Side-chain replacements in a minibinder against a TetR-like domain

The target is a TetR-like C-terminal domain-containing protein from Actinomycetes.

Target sequence: MTAQLRAFVNLVTRTPAGRVIVELIGQAQTDPDLSAAFLARYSRPCRDLAVERMRTAQTRGQLRAGIDPEVLVDQLWGACYHHLLMPTPPLTEEFAANLVTNLMARSPAFRLTGRTGPEWTDGGSGPRQGGPRG

Starting binder sequence: SFEERKQRIKRRIENRIEFVKRLKKDKEELKVALREVERDLRENGGEMSEEEREELRFMIIGYRQLIDDVEEVIKFYKRKIRESREMLRRMS

The two are predicted to dock like this:
């Protein structure tokens, strides 16, 4: 999954693709005929691929079975589209990596890994977010 | 009014024509970029990690999907322009 999301970020930030996507979305806002046609076709094959890969991750135990793969894909790409379309902050590989980490931190596998960390030595230690190295 | 409606149709035609011109240039830029990624994977893929190769494969899929979307919008707009010009002719 990280490779597919990273590929999307690089595609839209390092190539003409990001500009073209923004131009298409913008034109559709002022042309109802295009809006209707564009929404019917936009990004469906890529979304279906991402959903399939999430289901595979669930089968392998890499993603808990209780997560809805379609919602997760929309969370991941939706956040990226928000940064692509809004003026600040910009979409970056760092943001995408943090997004994946945040979503995986809530999985049963991450919680098991997190219990081996030093959180118990640091009374009420949500402050890890208060002192990030960047 | 009738005249205001005709002017709106004309402006829509002009807007769609200009957007098609921009999309045609965009499509060529995307094709060039796609070919460069395809070449890099083909020529340098053996020196890449599996994660790096998979990233390029996903980029190629993304390029192809976007180029196809652009082509479909161009076709759609060309049809709409023809229909709008016919409507204007009937209104004159």
């Amino acid at each position: 999954m990280t490779a597919q999301l990273r590929a999307f970020v690089n595609l839209v930030t390092r190539t003409p693709a990001g500009r073209v996507i923004v131009e298409l979305i913008g034109q559709a806002q002022t042309d109802p005929d295009l809006s209707a046609a564009f929404l019917a076709r936009y990004s469906r094959p890529c979304r279906d691929l991402a959903v399939e890969r999430m289901r595979t991750a669930q089968t392998r135990g890499q993603l808990r079975a209780g997560i809805d793969p379609e919602v997760l894909v929309d969370q991941l790409w939706g956040a990226c589209y928000h940064h692509l379309l809004m003026p600040t902050p910009p979409l970056t590989e760092e943001f995408a990596a943090n997004l994946v980490t945040n979503l995986m931190a809530r999985s049963p596998a991450f919680r098991l890994t997190g219990r081996t960390g030093p959180e118990w030595t640091d009374g009420g230690s949500g402050p890890r977010q208060g002192g990030p190295r960047g | 009014s009738f005249e205001e409606r005709k002017q709106r149709i004309k402006r829509r035609i002009e807007n769609r024509i200009e957007f098609v011109k921009r999309l045609k240039k965009d499509k060529e830029e995307l094709k060039v970029a796609l070919r460069e990624v395809e070449r890099d994977l083909r020529e340098n893929g053996g020196e890449m990690s599996e994660e790096e190769r998979e990233e390029l494969r996903f980029m190629i899929i993304g390029y192809r999907q976007l180029i196809d979307d652009v082509e479909e919008v161009i076709k759609f707009y060309k049809r709409k322009i023809r229909e709008s010009r016919e409507m204007l002719r009937r209104m004159s």

All structures and binding outcomes here are computational predictions, and none has been measured.

What do E51R and E54D do in the binder's second helix, where E51 forms a salt bridge with target R6, and E54 touches target A3 and pairs with R53?

Result: The candidate ranks about level with the starting design, which remains the current lead. R51 finds no stable partner and D54 only grazes A3, so both salt bridges appear dispensable.

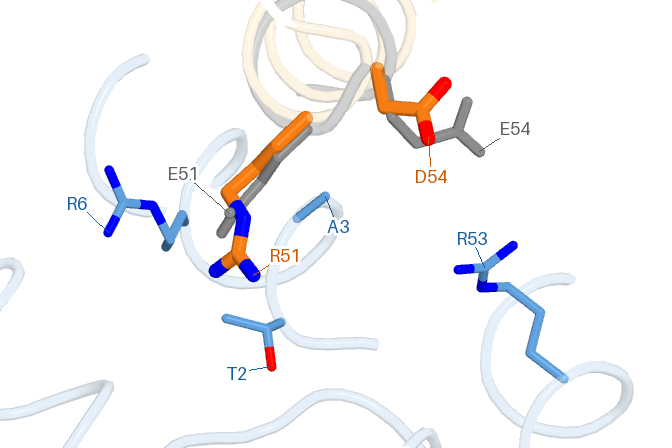
E51R and E54D beside target T2, A3, R6 and R53, with old side chains gray, new ones orange and target residues blue. Throughout, dashed lines are the polar contacts of just the one model drawn; the text follows the consensus of the predictions, so the two can differ.

What if E54R reverses the charge facing target R53, while F76A trims a second-helix ring resting on target D33, L34 and A37?

Result: The score is essentially unchanged. R54 keeps A3 but sits near the like-charged R53, and A76 loses touch with the target. New packing by binder D69 and V73 against target F38 may compensate.

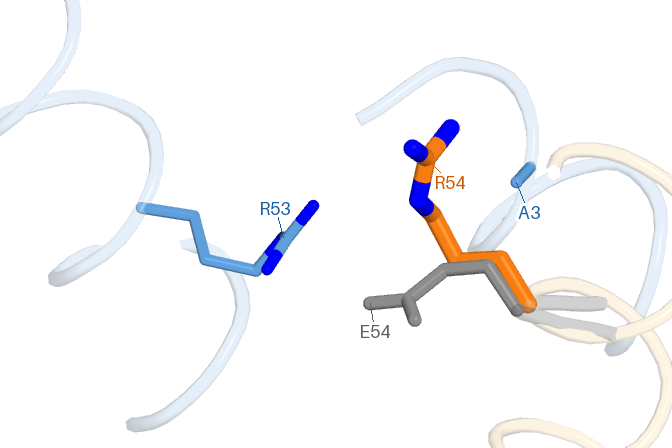
E54R with target A3 and R53.

How do F58V and Y77M fare in the second helix? F58 lies against target A3, Q4, L49 and R53, while Y77 hydrogen-bonds to target Q27 and D31 and touches L34.

Result: This pair is expected to reduce affinity. V58 reaches only A7, and M77 retains only L34. Lost aromatic surface or lost hydrogen bonds could each be responsible.

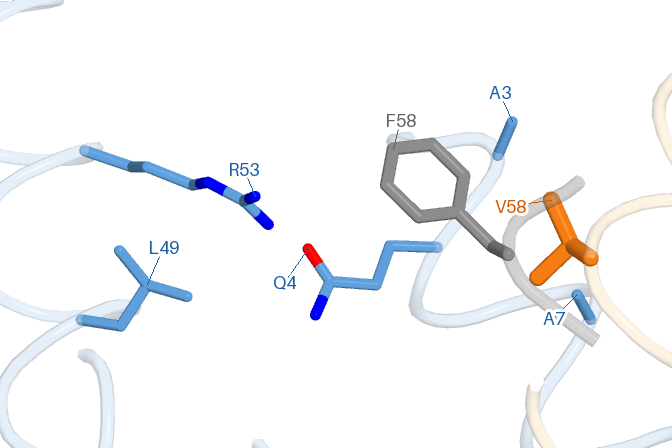
F58V with target A3, Q4, A7, L49 and R53.

What follows from N15Q, at a first-helix residue hydrogen-bonded to target Q27, together with F76L, at the ring covering target D33, L34 and A37?

Result: The ranking hardly moves. Q15 makes no lasting contact and L76 only brushes the ring's former partners, suggesting that this end of the interface is forgiving.

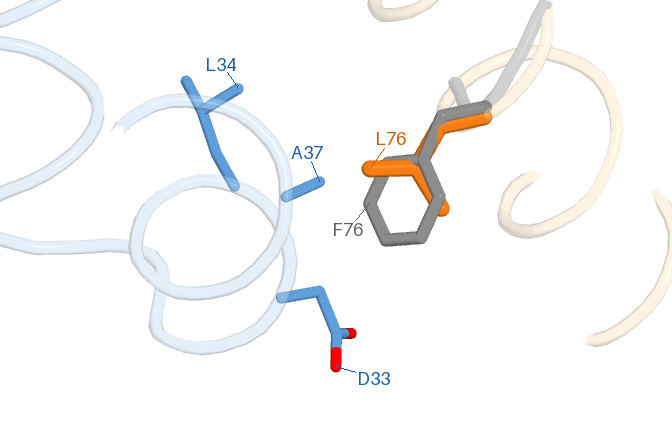
F76L with target D33, L34 and A37.

In the second helix, L66 nestles against target A17, V20 and I21, and E72 leans on target R41. What happens with L66M and E72Y?

Result: Predicted affinity stays about the same. M66 keeps the leucine's partners, as suits a flexible hydrophobic side chain of similar size. Y72 touches F38 and R41 and hydrogen-bonds to the A37 backbone, with no evident net gain.

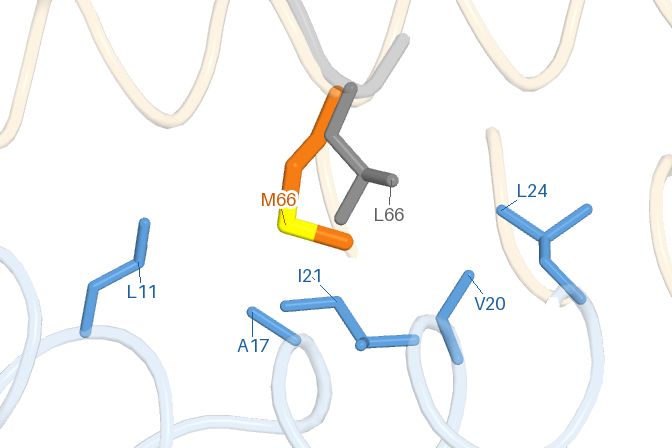
L66M with target L11, A17, V20, I21 and L24.

What about G62N and D69L, midway along the second helix, where G62 scarcely reaches target L11 and D69 only skims target R41 and Y42?

Result: The candidate is superior by the score and becomes the current lead, carrying both replacements forward. N62 meets L11 and Y42 and hydrogen-bonds to Y42. L69 settles among L24, A37, F38, R41 and Y42, a largely nonpolar patch that probably suits leucine better than aspartate. Both fill underused space, and their contributions cannot be separated.

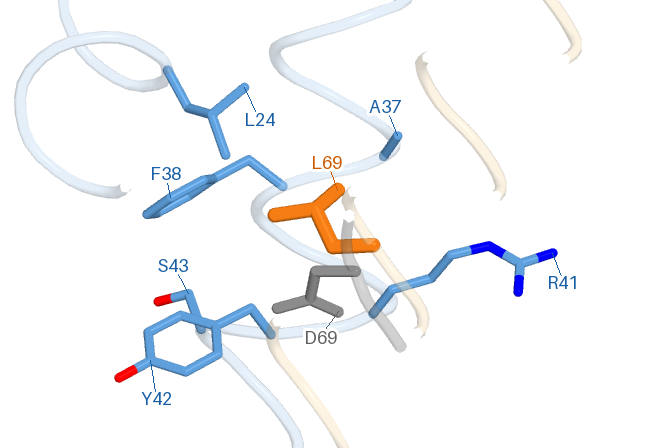
D69L with target L24, A37, F38, R41, Y42 and S43.

In the current lead, first-helix E29 touches target P16 and pairs with R19, while F58 contacts target Q4, A7 and W77. How do E29Y and F58L compare?

Result: They leave the ranking much as it was. Y29 keeps P16 without the salt bridge, and L58 lies against A3, Q4 and R53. Leucine may supply enough bulk at 58, where the smaller valine made few contacts.

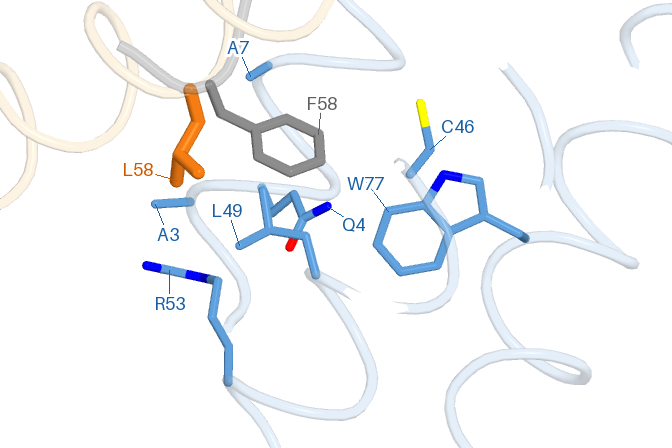
F58L with target A3, Q4, A7, C46, L49, R53 and W77.

What comes of F19V and L66E? First-helix F19 rests on target E23, Q27 and L34, and L66 now contacts target A17, V20, I21 and Y42.

Result: Predicted affinity drops sharply. V19 just grazes E23, and E66 keeps only A17 and I21. Placing a carboxylate in a hydrophobic patch is probably costly, though losing the ring at 19 may also matter.

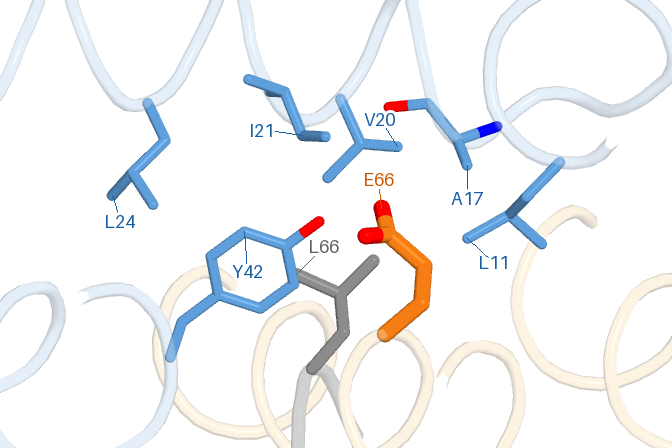
L66E with target L11, A17, V20, I21, L24 and Y42.

E51 hydrogen-bonds to target T2 and pairs with R6, and I61, further along the second helix, touches target L49. What is the effect of E51Q and I61E?

Result: The candidate roughly ties with the current lead. Q51 only brushes A3, again suggesting that the salt bridge is optional. E61 still meets L49, perhaps through the nonpolar stem of its side chain.

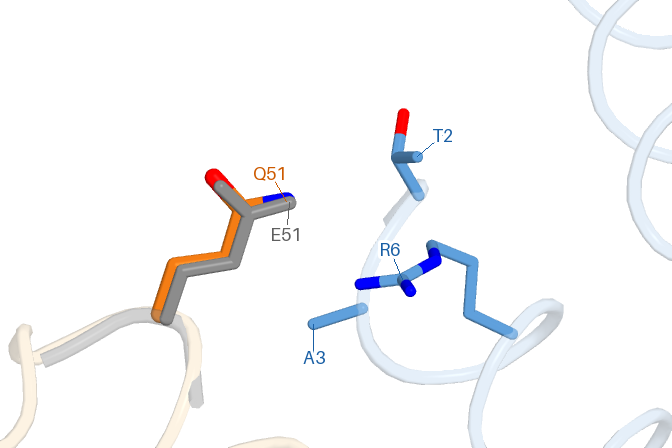
E51Q with target T2, A3 and R6.

What happens when E54W replaces the glutamate beside target A3 and R53, and L66V shortens the leucine against target A17, V20, I21 and Y42?

Result: The design ranks worse. W54 makes only glancing contact with A3, and V66 loses V20 and I21. Since position 54 has tolerated other changes, valine's shorter reach is the likelier cause.

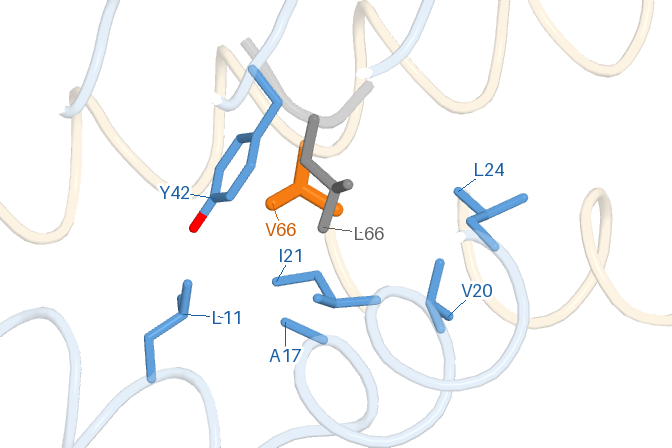
L66V with target L11, A17, V20, I21, L24 and Y42.

First-helix D26 pairs with target R19, touches V20 and lies near the like-charged E23. How does D26L fare alongside L66S, at the leucine on the target's A17, V20, I21 and Y42 patch?

Result: This candidate is far inferior by the score. L26 contacts R19 and V20 but cannot form the salt bridge, and S66 hardly reaches L11 and A17. A small polar residue probably leaves the patch unfilled, although D26L may share the blame.

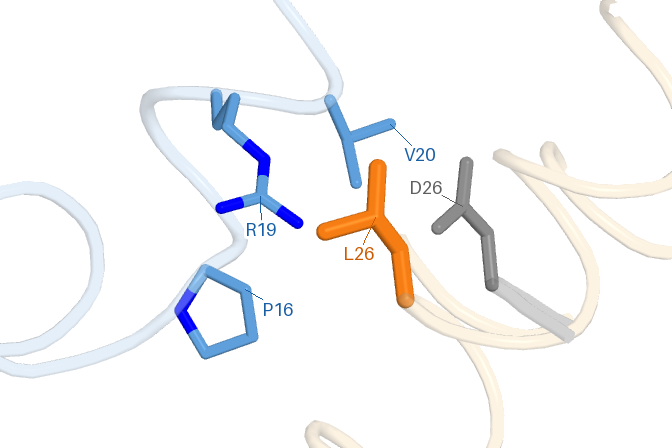
D26L with target P16, R19 and V20.

What if D26A removes the charge paired with target R19, while L69R replaces the leucine among target L24, A37, F38, R41 and Y42?

Result: The combination is expected to reduce affinity. A26 only skims V20. R69 hydrogen-bonds to the R41 backbone but loses L24 and A37 and brings its positive charge close to R41. Poorer packing, repulsion and the missing salt bridge at 26 are all plausible causes.

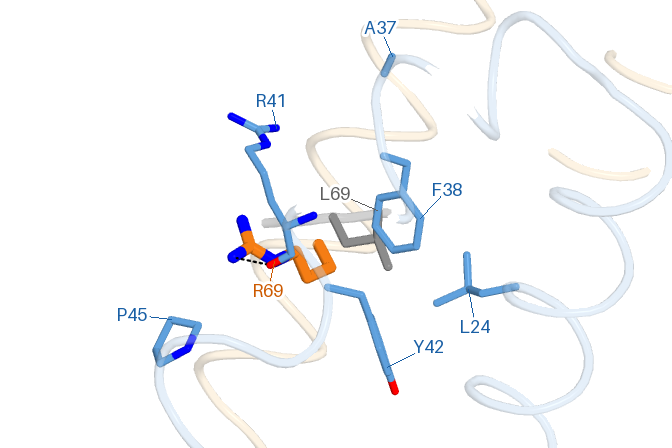
L69R with target L24, A37, F38, R41, Y42 and P45.

In the second helix, E55 lies against target R6 and A7 and forms a salt bridge with R6, while M59 touches target A7 and L11. What do E55D and M59E do?

Result: They rank below the current lead. D55 keeps the salt bridge but shifts its packing to A3. E59 retains A7 and hydrogen-bonds to N10 but loses L11. The polar contacts may not make up for the nonpolar surface given up.

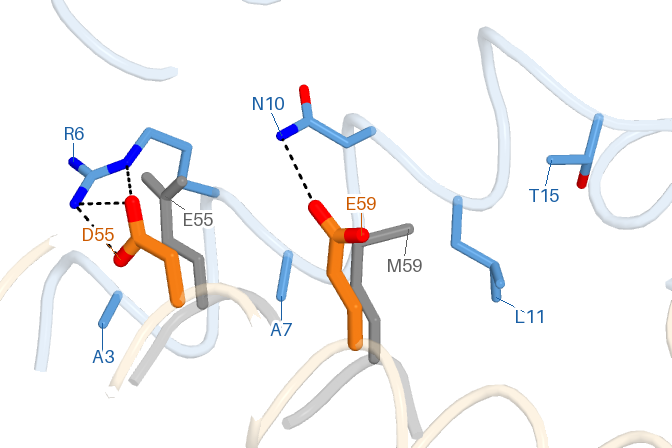
E55D and M59E with target A3, R6, A7, N10, L11 and T15.

How does the binder respond to E54K, opposite target A3 and R53, combined with L66K, facing target A17, V20, I21 and Y42?

Result: A large loss of affinity is predicted. K54 keeps only A3, and K66 contacts just L11 and I21. Arginine was tolerated at 54, which points toward the charge at 66. The hydrophobic patch seems to suit neither sign.

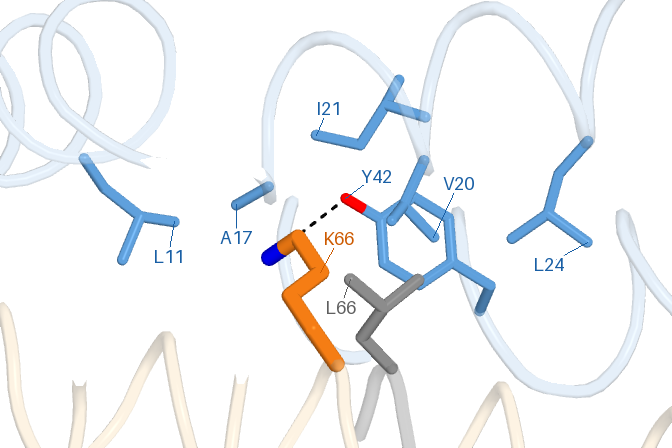
L66K with target L11, A17, V20, I21, L24 and Y42.

F19 covers target E23, Q27 and L34, and N62 touches target L11 and hydrogen-bonds to Y42. What follows from F19A and N62S?

Result: The candidate ranks much worse. A19 hardly reaches E23, while S62 loses the hydrogen bond and only brushes L11, Y42 and C46. Both helices give up packing, and either loss could account for the drop.

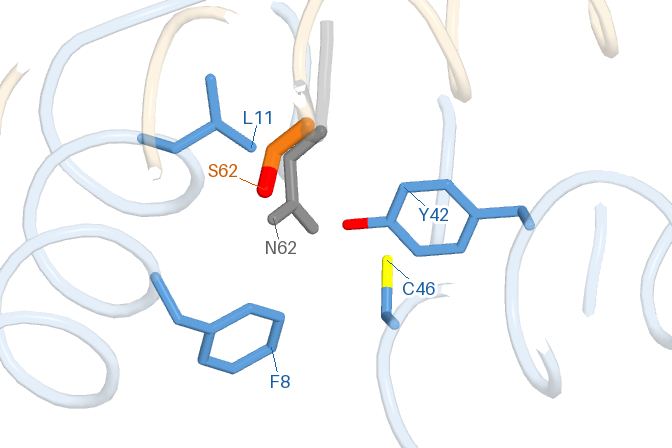
N62S with target F8, L11, Y42 and C46.

What about E29L, at the glutamate beside target P16 and R19, with E55D, at the one against target R6 and A7?

Result: The pair is inferior by the score. L29 keeps P16 without the salt bridge, whereas D55 keeps its salt bridge but loses its packing. Tyrosine at 29 gave up the same bridge without apparent cost, and both D55 candidates rank worse, so glutamate's length at 55 probably matters.

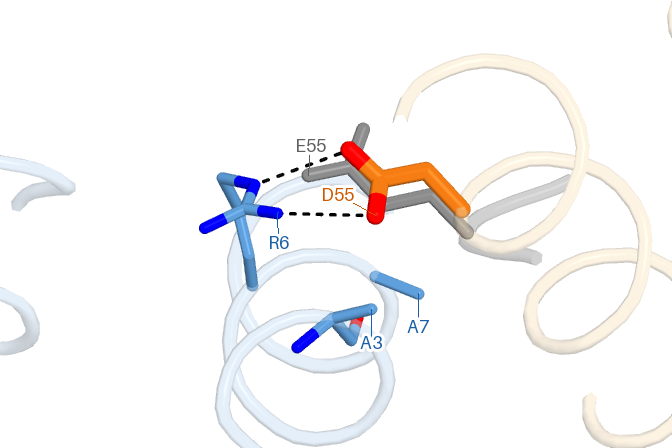
E55D with target A3, R6 and A7.

Second-helix Q65 lies along target Y42, P45 and C46, and its neighbor L66 contacts target A17, V20, I21 and Y42. How do Q65N and L66V fare?

Result: Predicted affinity falls steeply. Each new residue holds only Y42, and binder N62 loses its hydrogen bond to that tyrosine. The drop exceeds that of the earlier V66 candidate, suggesting that shortening 65 adds a cost.

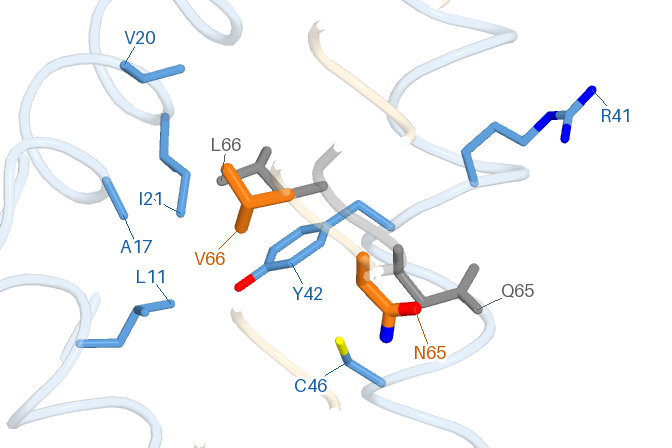
Q65N and L66V with target L11, A17, V20, I21, R41, Y42 and C46.

Second-helix Y63 touches target L11 and hydrogen-bonds to T15, while Q65 meets target Y42, P45 and C46. What happens with Y63L and Q65F?

Result: The pair is expected to enhance affinity, and both replacements enter the current lead. L63 keeps L11, and binder A33 now touches target T15. F65 has the same partners as the glutamine, so the contacts alone do not explain the gain. A ring may cover this nonpolar surface better, but neither replacement is tested alone.

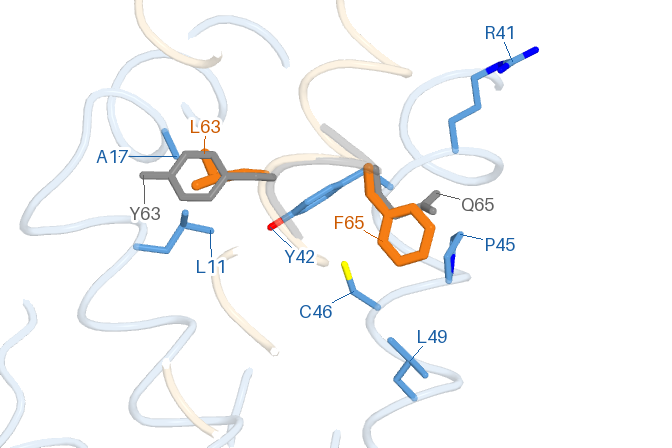
Y63L and Q65F with target L11, A17, R41, Y42, P45, C46 and L49.

The best design overall carries G62N, Y63L, F65 from Q65F, and D69L. It ranks far better than the start, and its interface is predicted with confidence.

Final binder sequence: SFEERKQRIKRRIENRIEFVKRLKKDKEELKVALREVERDLRENGGEMSEEEREELRFMIINLRFLIDLVEEVIKFYKRKIRESREMLRRMS

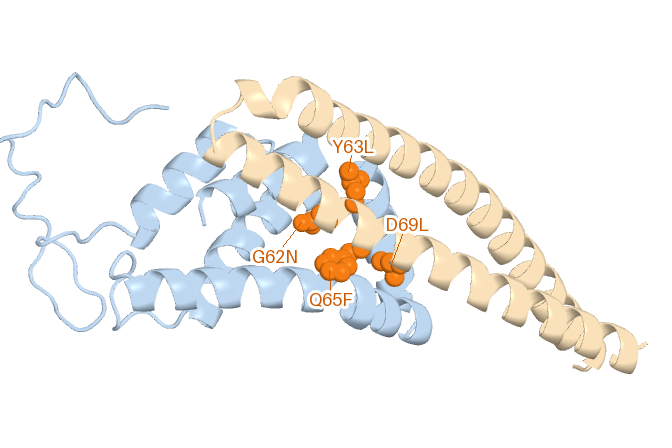
The final complex, with the target pale blue, the binder pale orange and side chains that differ from the start as orange spheres.

The predictions favor a well-filled, mostly hydrophobic center on the binder's second helix. Position 66 suits leucine or methionine, facing target A17, V20 and I21. Leucine at 69 fits the patch around target L24 and F38, and asparagine at 62 reaches target Y42 with a hydrogen bond. Phenylalanine at 65, over target Y42, P45 and C46, is favored together with leucine at 63, against target L11.

Around this center, the predictions support glutamate at binder position 55 and a large nonpolar residue at 58. Binder F19, D26, M59 and Y77 are worth keeping, although each is changed only alongside another plausible cause of loss. Positions 15, 51, 54, 61, 72 and 76 appear more tolerant, and several outer salt bridges seem optional. The clearest thing to avoid is a charged or small side chain at 66, with caution also warranted for arginine at 69 and for shortening 55, 62 or 65.